Substitutions in an antibody Fv modelled against an archaeal AsnC/Lrp ligand-binding domain

The target was an archaeal protein containing the ligand-binding domain of an AsnC/Lrp transcription regulator.

Target sequence: MPAAIVLVSCDVGKEDSVADELCSMQGVENVAIVYGAYDLVVKLSAETLEGLEGLIIRKLRMLPGIRTTVTLMVSRECPVR

The binder was an antibody Fv, numbered sequentially along each chain.

Starting design: VH: QVQLQQPGAELVKPGTSMKLSCKASGYTDTYAQFHWVKQRPGQGLEWIGMIHDNTGRTKYNENFKSKATLTVDKSSSTAYMQFSSLTSEDSAVYYCVRQERDKKNPTYFIFYWGQGTTLTVSS VL: DIVLTQSPASLAVSLGQRATISCRASESVNPDGDDDLHWYQQKPGQPPKLLIFRGDELESGIPVRFSGSGSRTDFTLTINPVEADDVATYYCHQNWMTESTFGSGTKLEIK

Modelled complex:
């Protein structure tokens, strides 16, 4: 299943509102609120690569309060469970 | 299994305010949403708004912004809808709906419906 | 805001025949076909009951004579064959960007 990890930087004070939107967004598998150079780490997946790109471009990047993103396309996953 | 408990019926007078409750149990998702839906007799379903369980942030249908206020009490797992000044047009069934991520496929959501509260606004 | 338009508003179908209910969205519910569109059945005095989720996925315990199809802006609920227990009002529902919308409903009756 196509997946991506997106690193998100938010405008000052927008971290919680962006996290709320991502936590309620279909296609988002996990949201971590983090300390460091970025504010959020988001895992997305979709049934097709086109669907995954649509989630990133038309849903995630369109959220108000996002300053920058870095998208990491998942090549392979090792299930640990 | 997620279960939502709503009072079956409420009878109130016009011009009063009223708070409807929706108590959730059996849930496992701490980042879920409650929705409220209105249905007048013989009419369709109208979405009132949504509240995030964890943060209390809300979104409203514009038609209900001046009528309803949504809150949540995390310690009791209870969502509330407060009406301002009730009229006969507010007589309807009010459903609460809990939106949770599907545990089997967490990219998707499951919607759990309460049985509804029948609100009658009558003098 | 996405507007959901259902047709027909009411439908009379003989037992054993096919019923087809349409739902059209004013804009794509999910541009890449991975849909937030759901179908509900509602009988008088009851809350809505989920039949089909994400356009075409059958909810657990729902008979296979119910099916969903379509994508983007055009969605269809099919009941084949129609049984007496299917007399109800049917709603489509979308939850794009956490803002829910319902179609106006389709009342199914037996002829």
């Amino acid at each position: 299943m196509p997946a991506a990890i997106v690193l998100v930087s938010c405008d000052v004070g927008k971290e919680d509102s962006v996290a709320d939107e991502l936590c309620s967004m279909q296609g988002v598998e996990n949201v971590a609120i983090v300390y460091g150079a970025y504010d959020l780490v988001v895992k997305l997946s979709a049934e097709t690569l086109e669907g995954l790109e649509g989630l990133i471009i038309r849903k995630l990047r369109m959220l108000p309060g996002i300053r920058t993103t870095v998208t990491l396309m998942v090549s392979r996953e090792c299930p640990v469970r | 299994q997620v279960q939502l408990q709503q009072p079956g019926a409420e009878l109130v007078k016009p011009g009063t305010s009223m708070k409807l409750s929706c108590k959730a149990s059996g849930y496992t998702d701490t980042y879920a949403q409650f929705h409220w839906v209105k249905q007048r007799p013989g009419q369709g379903l109208e979405w009132i708004g949504m509240i995030h369980d964890n943060t209390g942030r809300t979104k409203y249908n514009e038609n209900f912004k001046s009528k309803a206020t949504l809150t949540v009490d995390k310690s009791s797992s209870t969502a509330y809808m407060q009406f301002s000044s009730l009229t006969s047009e507010d007589s309807a069934v009010y459903y609460c709906v809990r939106q949770e991520r599907d545990k089997k496929n967490p990219t998707y959501f499951i919607f759990y419906w309460g049985q509804g509260t029948t609100l009658t606004v009558s003098s | 805001d996405i507007v959901l338009t259902q047709s027909p508003a009411s439908l009379a179908v003989s037992l054993g025949q096919r019923a087809t209910i349409s739902c059209r969205a004013s804009e794509s519910v999910n541009p890449d076909g991975d849909d937030d569109l759901h179908w509900y059945q509602q009988k008088p005095g009851q809350p809505p009951k989920l039949l089909i989720f994400r356009g075409d996925e059958l909810e657990s315990g729902i008979p296979v004579r119910f099916s969903g199809s379509g994508s983007r802006t055009d969605f269809t609920l099919t009941i084949n064959p129609v049984e007496a227990d299917d007399v109800a009002t049917y709603y489509c529902h979308q939850n794009w960007m956490t803002e829910s919308t319902f179609g106006s409903g389709t009342k199914l009756e037996i002829k």

The site on the target comprised an acidic helix from Asp16 to Ser24, the following loop from Met25 to Val28, and a neighbouring loop and helix bearing Glu47, Arg58 and Lys59. The heavy chain initially covered the acidic helix and its loop, while the light chain mainly faced the basic helix. All structures and changes in binding came from computation, not experiment.

1. Heavy-chain Phe34→Met, His52→Phe and Asn54→Arg were together predicted to strengthen binding, and all were carried forward. Asn54 had made no lasting contact, whereas Arg54 formed salt bridges with target Asp16 and Asp20 and a hydrogen bond to the Asp16 backbone. Phe52 lay against Asp20 as histidine had, and position 34 remained outside the interface. Charge pairing with the acidic helix was the likeliest explanation, although no substitution was tested alone.

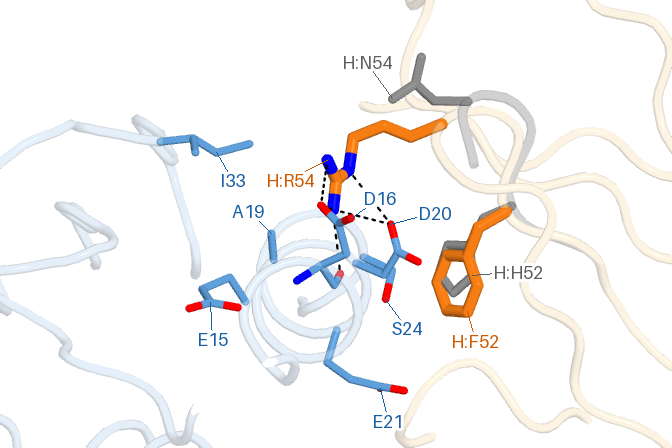
Heavy-chain Asn54→Arg and His52→Phe near target Asp16, Asp20 and Glu21, with old side chains in gray, new ones in orange and target residues in blue. These views use one predicted model apiece and draw its polar contacts as dashes; the description keeps to bonds found in a majority of the models.

2. Light-chain Trp96→Thr was predicted to be harmless but no improvement, so tryptophan was kept. The smaller threonine gave up the contact with target Lys59, while neighbouring light-chain Met97 gained one with target Met25. Either the tryptophan contributed little at this stage or the new contact made up for it.

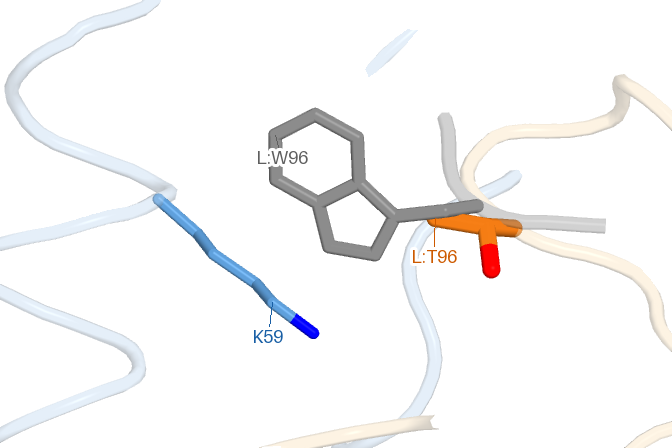
Light-chain Trp96→Thr beside target Lys59.

3. With heavy-chain Thr107→Tyr, predicted affinity decreased, and threonine was retained. Tyrosine preserved the main-chain hydrogen bond to target Gly27, but exchanged contact with Glu29 for contacts with Gln26, Ser45 and Ala46. Heavy-chain Arg101 also lost its hydrogen bond to the target Leu22 backbone. The large ring may have shifted the CDR-H3 loop, at a cost that its new contacts did not repay.

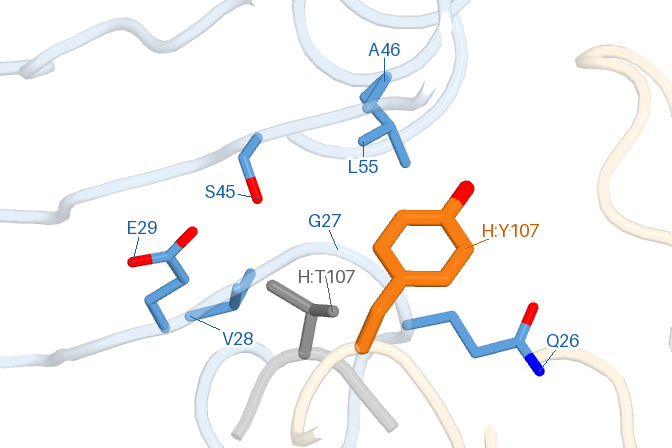
Heavy-chain Thr107→Tyr among target Gln26, Gly27, Glu29, Ser45 and Ala46.

4. The mutant combining heavy-chain Phe109→Tyr and light-chain Asp32→Pro outperformed the best design so far in silico and replaced it. Tyr109 kept the contacts with target Ser24 and Met25 and also engaged Gln26, including through a hydrogen bond from its own backbone. Heavy-chain Gln99 gained a hydrogen bond to the Ser24 backbone. Pro32 only grazed target Glu50 and Gly51, where aspartate had rested against Gly51, but it removed a negative charge and may have stiffened CDR-L1. The two contributions could not be separated.

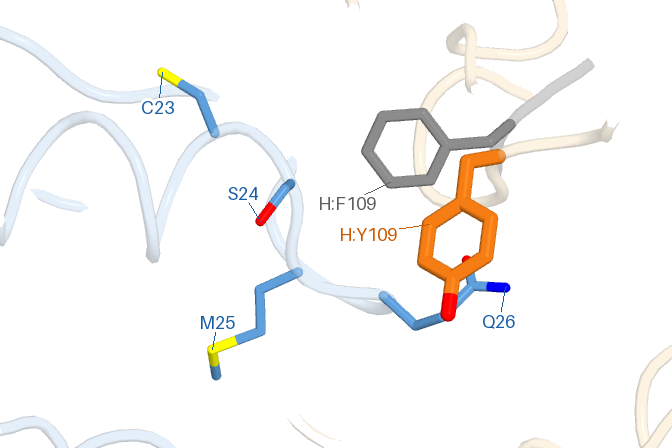
Heavy-chain Phe109→Tyr beside target Ser24, Met25 and Gln26.

5. Heavy-chain Tyr109→Arg was predicted to stabilize the complex and was adopted. Arginine still lay along target Ser24, Met25 and Gln26, and it added hydrogen bonds to the backbones of Cys23, Met25 and Val28, taking these over from heavy-chain Arg101. The end of a helix exposes carbonyl oxygens, which suit a positively charged hydrogen-bond donor. Position 109 apparently served them better than position 101 had.

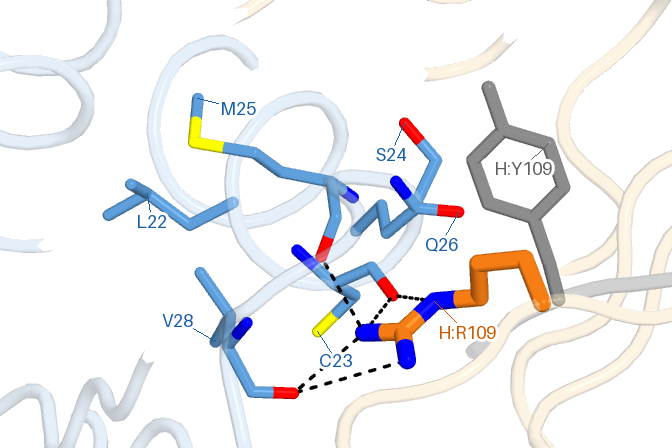
Heavy-chain Tyr109→Arg at target Cys23 to Gln26 and Val28.

6. Heavy-chain Arg109→Phe with light-chain Pro31→Asn was predicted to weaken binding, and neither was kept. Phenylalanine covered the same target residues, but its ring could not donate hydrogen bonds to their backbone. Heavy-chain Arg101 partly resumed that role, while heavy-chain Gln99 lost its bond to target Ser24. Asn31 retained proline's contacts with target Gly51, Gly54 and Leu55 and added a hydrogen bond to Arg58. Loss of the arginine was a plausible cause, though this pair did not isolate it.

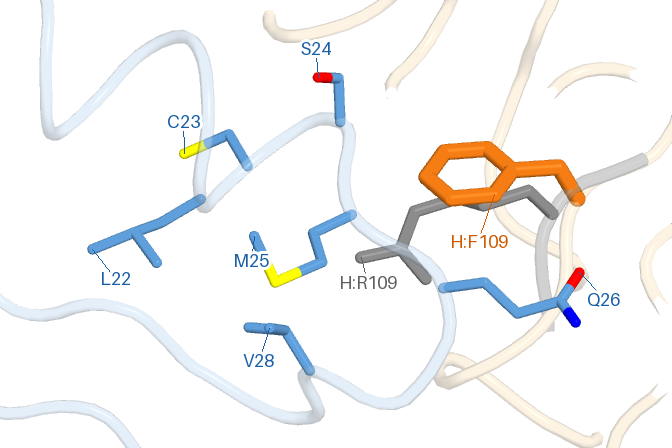
Heavy-chain Arg109→Phe at target Cys23 to Gln26 and Val28.

7. The mutant carrying heavy-chain Phe52→Gly and Tyr108→Phe and light-chain Asn30→Tyr underperformed badly in silico and was discarded. Glycine abolished the contacts of Phe52 with target Asp20 and Glu21, and heavy-chain Arg57 moved from target Ser17 onto those residues. Position 108 was peripheral with either ring. Tyr30 settled against target Glu50 and Arg58, whereas asparagine had only brushed Arg58 and Lys59. Removing the ring from the acidic helix may have been costly, but the other substitutions could have contributed.

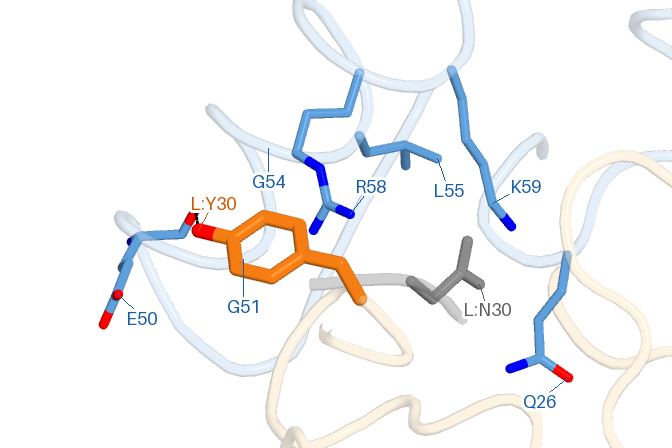
Light-chain Asn30→Tyr near target Glu50, Arg58 and Lys59.

8. Predicted affinity was essentially unchanged by heavy-chain Thr107→Ile, and threonine stayed. Isoleucine kept the main-chain bond to target Gly27 and, unlike tyrosine, the contact with Glu29, while also reaching Met1 and Ser45. This suggested that a compact, branched side chain fitted here and that the hydroxyl was dispensable.

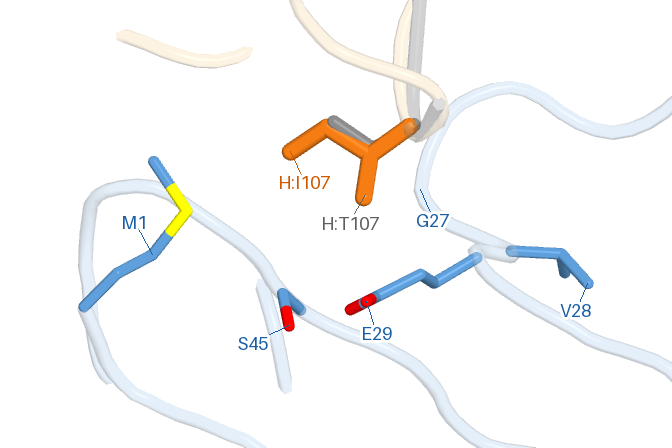
Heavy-chain Thr107→Ile among target Met1, Gly27, Glu29 and Ser45.

9. Light-chain Asp35→Gly was predicted to be helpful, and this mutant became the best design so far. Both residues used their backbone to hydrogen-bond to target Gln26, so the difference appeared to lie elsewhere in CDR-L1. Light-chain Asn30 gained contact and a hydrogen bond with the target Gly51 backbone, and light-chain Pro31 moved from Gly51, Gly54 and Leu55 to Glu50. Glycine's flexibility, or the removal of a negative charge, may have let the loop settle more favorably.

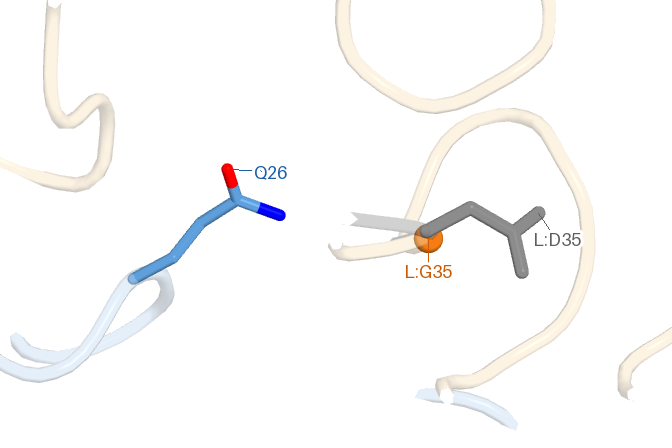
Light-chain Asp35→Gly beside target Gln26.

10. Heavy-chain Arg109→Phe, this time alone, was predicted to destabilize the complex severely and was rejected. The ring again covered target Ser24 to Gln26 without the hydrogen bonds to Cys23, Met25 and Val28, and heavy-chain Gln99 again lost its bond to Ser24. Heavy-chain Arg101 returned to Cys23 and Met25 but evidently did not compensate. This mutant isolated the value of Arg109 and implied that covering the surface was not enough.

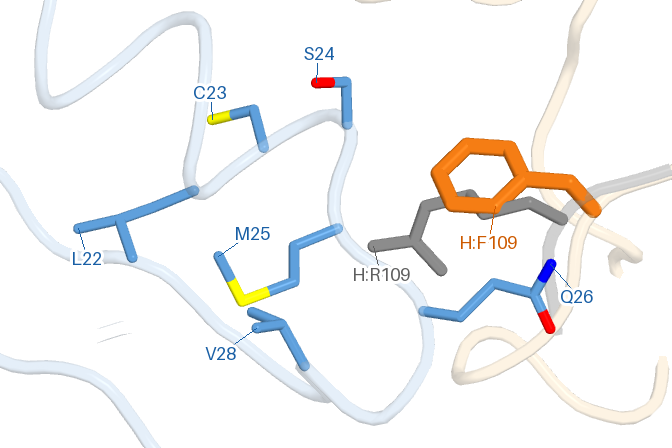
Heavy-chain Arg109→Phe near target Cys23, Ser24, Met25, Gln26 and Val28.

11. Light-chain Asp34→Leu was predicted to be harmful, so aspartate remained. Despite lying near the like-charged target Glu47, Asp34 had hydrogen-bonded to Thr48 and to the backbones of Glu47 and Thr48. Leucine offered only nonpolar contacts with Gly51 and Leu55, and light-chain Asn30 lost its hold on Gly51. The hydrogen bonds seemed to outweigh any charge repulsion.

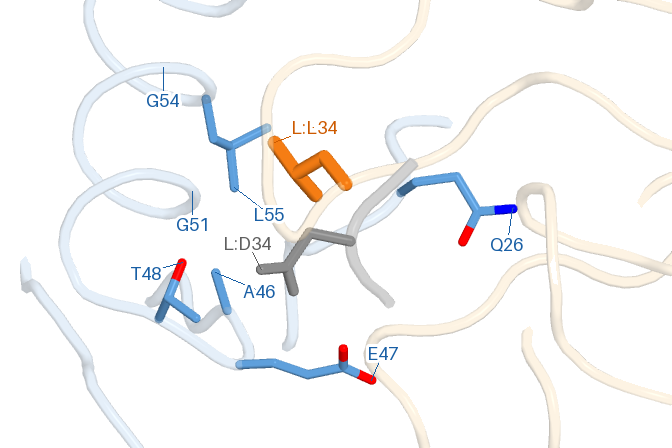
Light-chain Asp34→Leu near target Glu47, Thr48, Gly51 and Leu55.

12. Heavy-chain Tyr31→Trp made no appreciable difference to predicted binding and was not adopted. Tyrosine had no persistent contact with the target, whereas tryptophan reached Ala19, Asp20 and Cys23. The contacts did not explain why this added surface brought no gain.

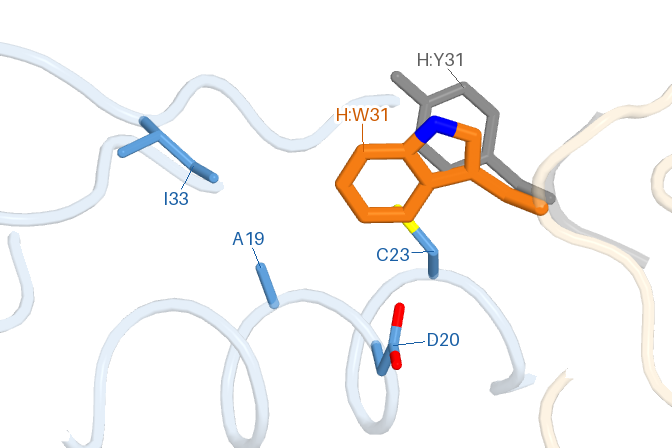
Heavy-chain Tyr31→Trp beside target Ala19, Asp20 and Cys23.

13. When heavy-chain Phe52→Tyr was paired with heavy-chain Arg57→Lys, predicted affinity decreased sharply, and both were dropped. Tyr52 stayed against target Asp20 and Glu21 and added a hydrogen bond to Glu21, while Lys57 touched Ser17 as arginine had. Farther away, light-chain Trp96 lost its hydrogen bond to the target Arg58 backbone, and light-chain Thr98 lost contact with Ser24. The local contacts did not account for the result, but the distant losses hinted at a shift of the whole Fv.

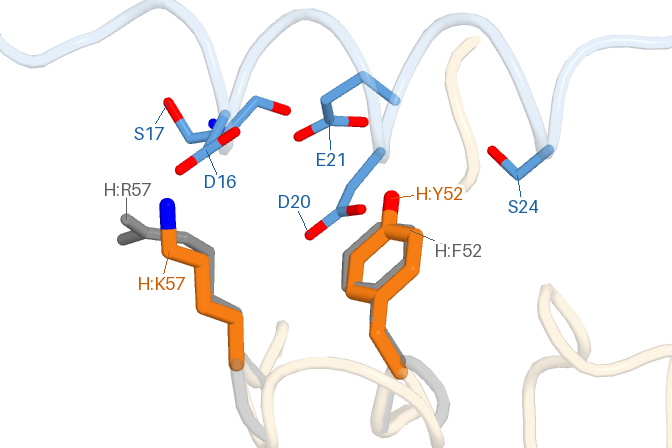
Heavy-chain Phe52→Tyr and Arg57→Lys near target Ser17, Asp20 and Glu21.

14. Light-chain Pro31→Glu underperformed in silico, and proline was kept. Glutamate exchanged the contact with target Glu50 for one with Gly51 and a salt bridge to Arg58. However, light-chain Asn30 lost its contacts with Gly51, and light-chain Asp34 lost its bond to the target Thr48 backbone. Proline probably supported a loop shape worth more than the new charge pair.

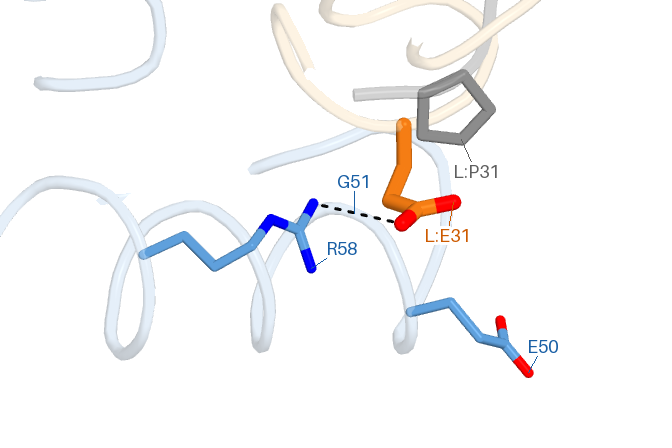
Light-chain Pro31→Glu near target Glu50, Gly51 and Arg58.

15. Heavy-chain Arg109→Trp together with light-chain Gly55→Ala was predicted to weaken binding greatly, and neither was retained. Tryptophan hydrogen-bonded to the backbones of target Cys23 and Ser24, but lost arginine's bonds to Met25 and Val28. Heavy-chain Gln33, Phe52 and Gln99 also lost contacts with the acidic helix. Position 55 stayed away from the target in both forms. A bulky, uncharged ring at 109 was the likelier cause, consistent with the phenylalanine result, although alanine was not tested separately.

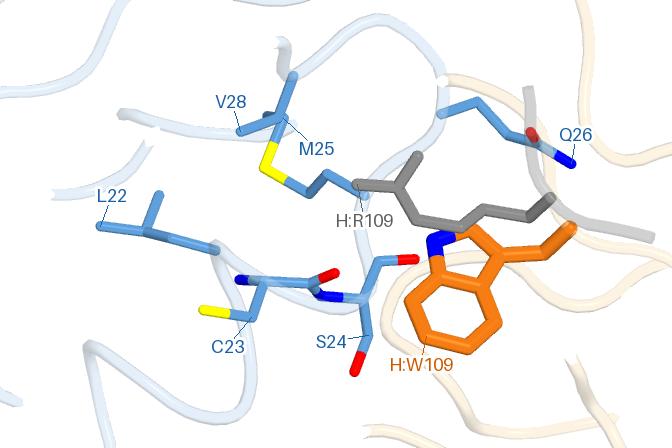
Heavy-chain Arg109→Trp at target Cys23 to Gln26 and Val28.

Mutant 9 was the best design overall. It carried heavy-chain Phe34→Met, His52→Phe, Asn54→Arg and Phe109→Arg and light-chain Asp32→Pro and Asp35→Gly. It was predicted to bind far more strongly than the starting design, and its interface was modelled with confidence.

Final design: VH: QVQLQQPGAELVKPGTSMKLSCKASGYTDTYAQMHWVKQRPGQGLEWIGMIFDRTGRTKYNENFKSKATLTVDKSSSTAYMQFSSLTSEDSAVYYCVRQERDKKNPTYRIFYWGQGTTLTVSS VL: DIVLTQSPASLAVSLGQRATISCRASESVNPPGDGDLHWYQQKPGQPPKLLIFRGDELESGIPVRFSGSGSRTDFTLTINPVEADDVATYYCHQNWMTESTFGSGTKLEIK

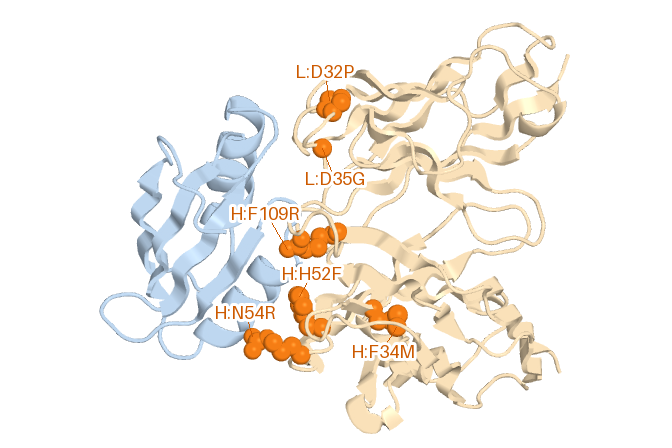
The whole final complex, with the target in pale blue, the binder in pale orange and side chains that differ from the start as orange spheres.

The predictions most clearly favored arginine at heavy-chain 109, donating hydrogen bonds to the backbone of target Cys23, Met25 and Val28. Along the acidic helix they favored heavy-chain Arg54 facing Asp16 and Asp20, with heavy-chain Phe52 against Asp20 and Glu21, although neither was tested alone. Heavy-chain 107 was best kept compact and branched, with its backbone bonded to target Gly27.

In the light chain, the predictions favored a CDR-L1 with proline at 31, glycine at 35 and a hydrogen-bonding aspartate at 34 facing target Glu47 and Thr48. Light-chain Trp96, Met97 and Thr98 completed the modelled interface at target Arg58, Lys59 and Ser24, though tryptophan had been replaceable early on. The predictions argued against aromatic rings at heavy-chain 107 and 109, leucine at light-chain 34, and side-chain contacts gained at the expense of hydrogen bonds to the target backbone.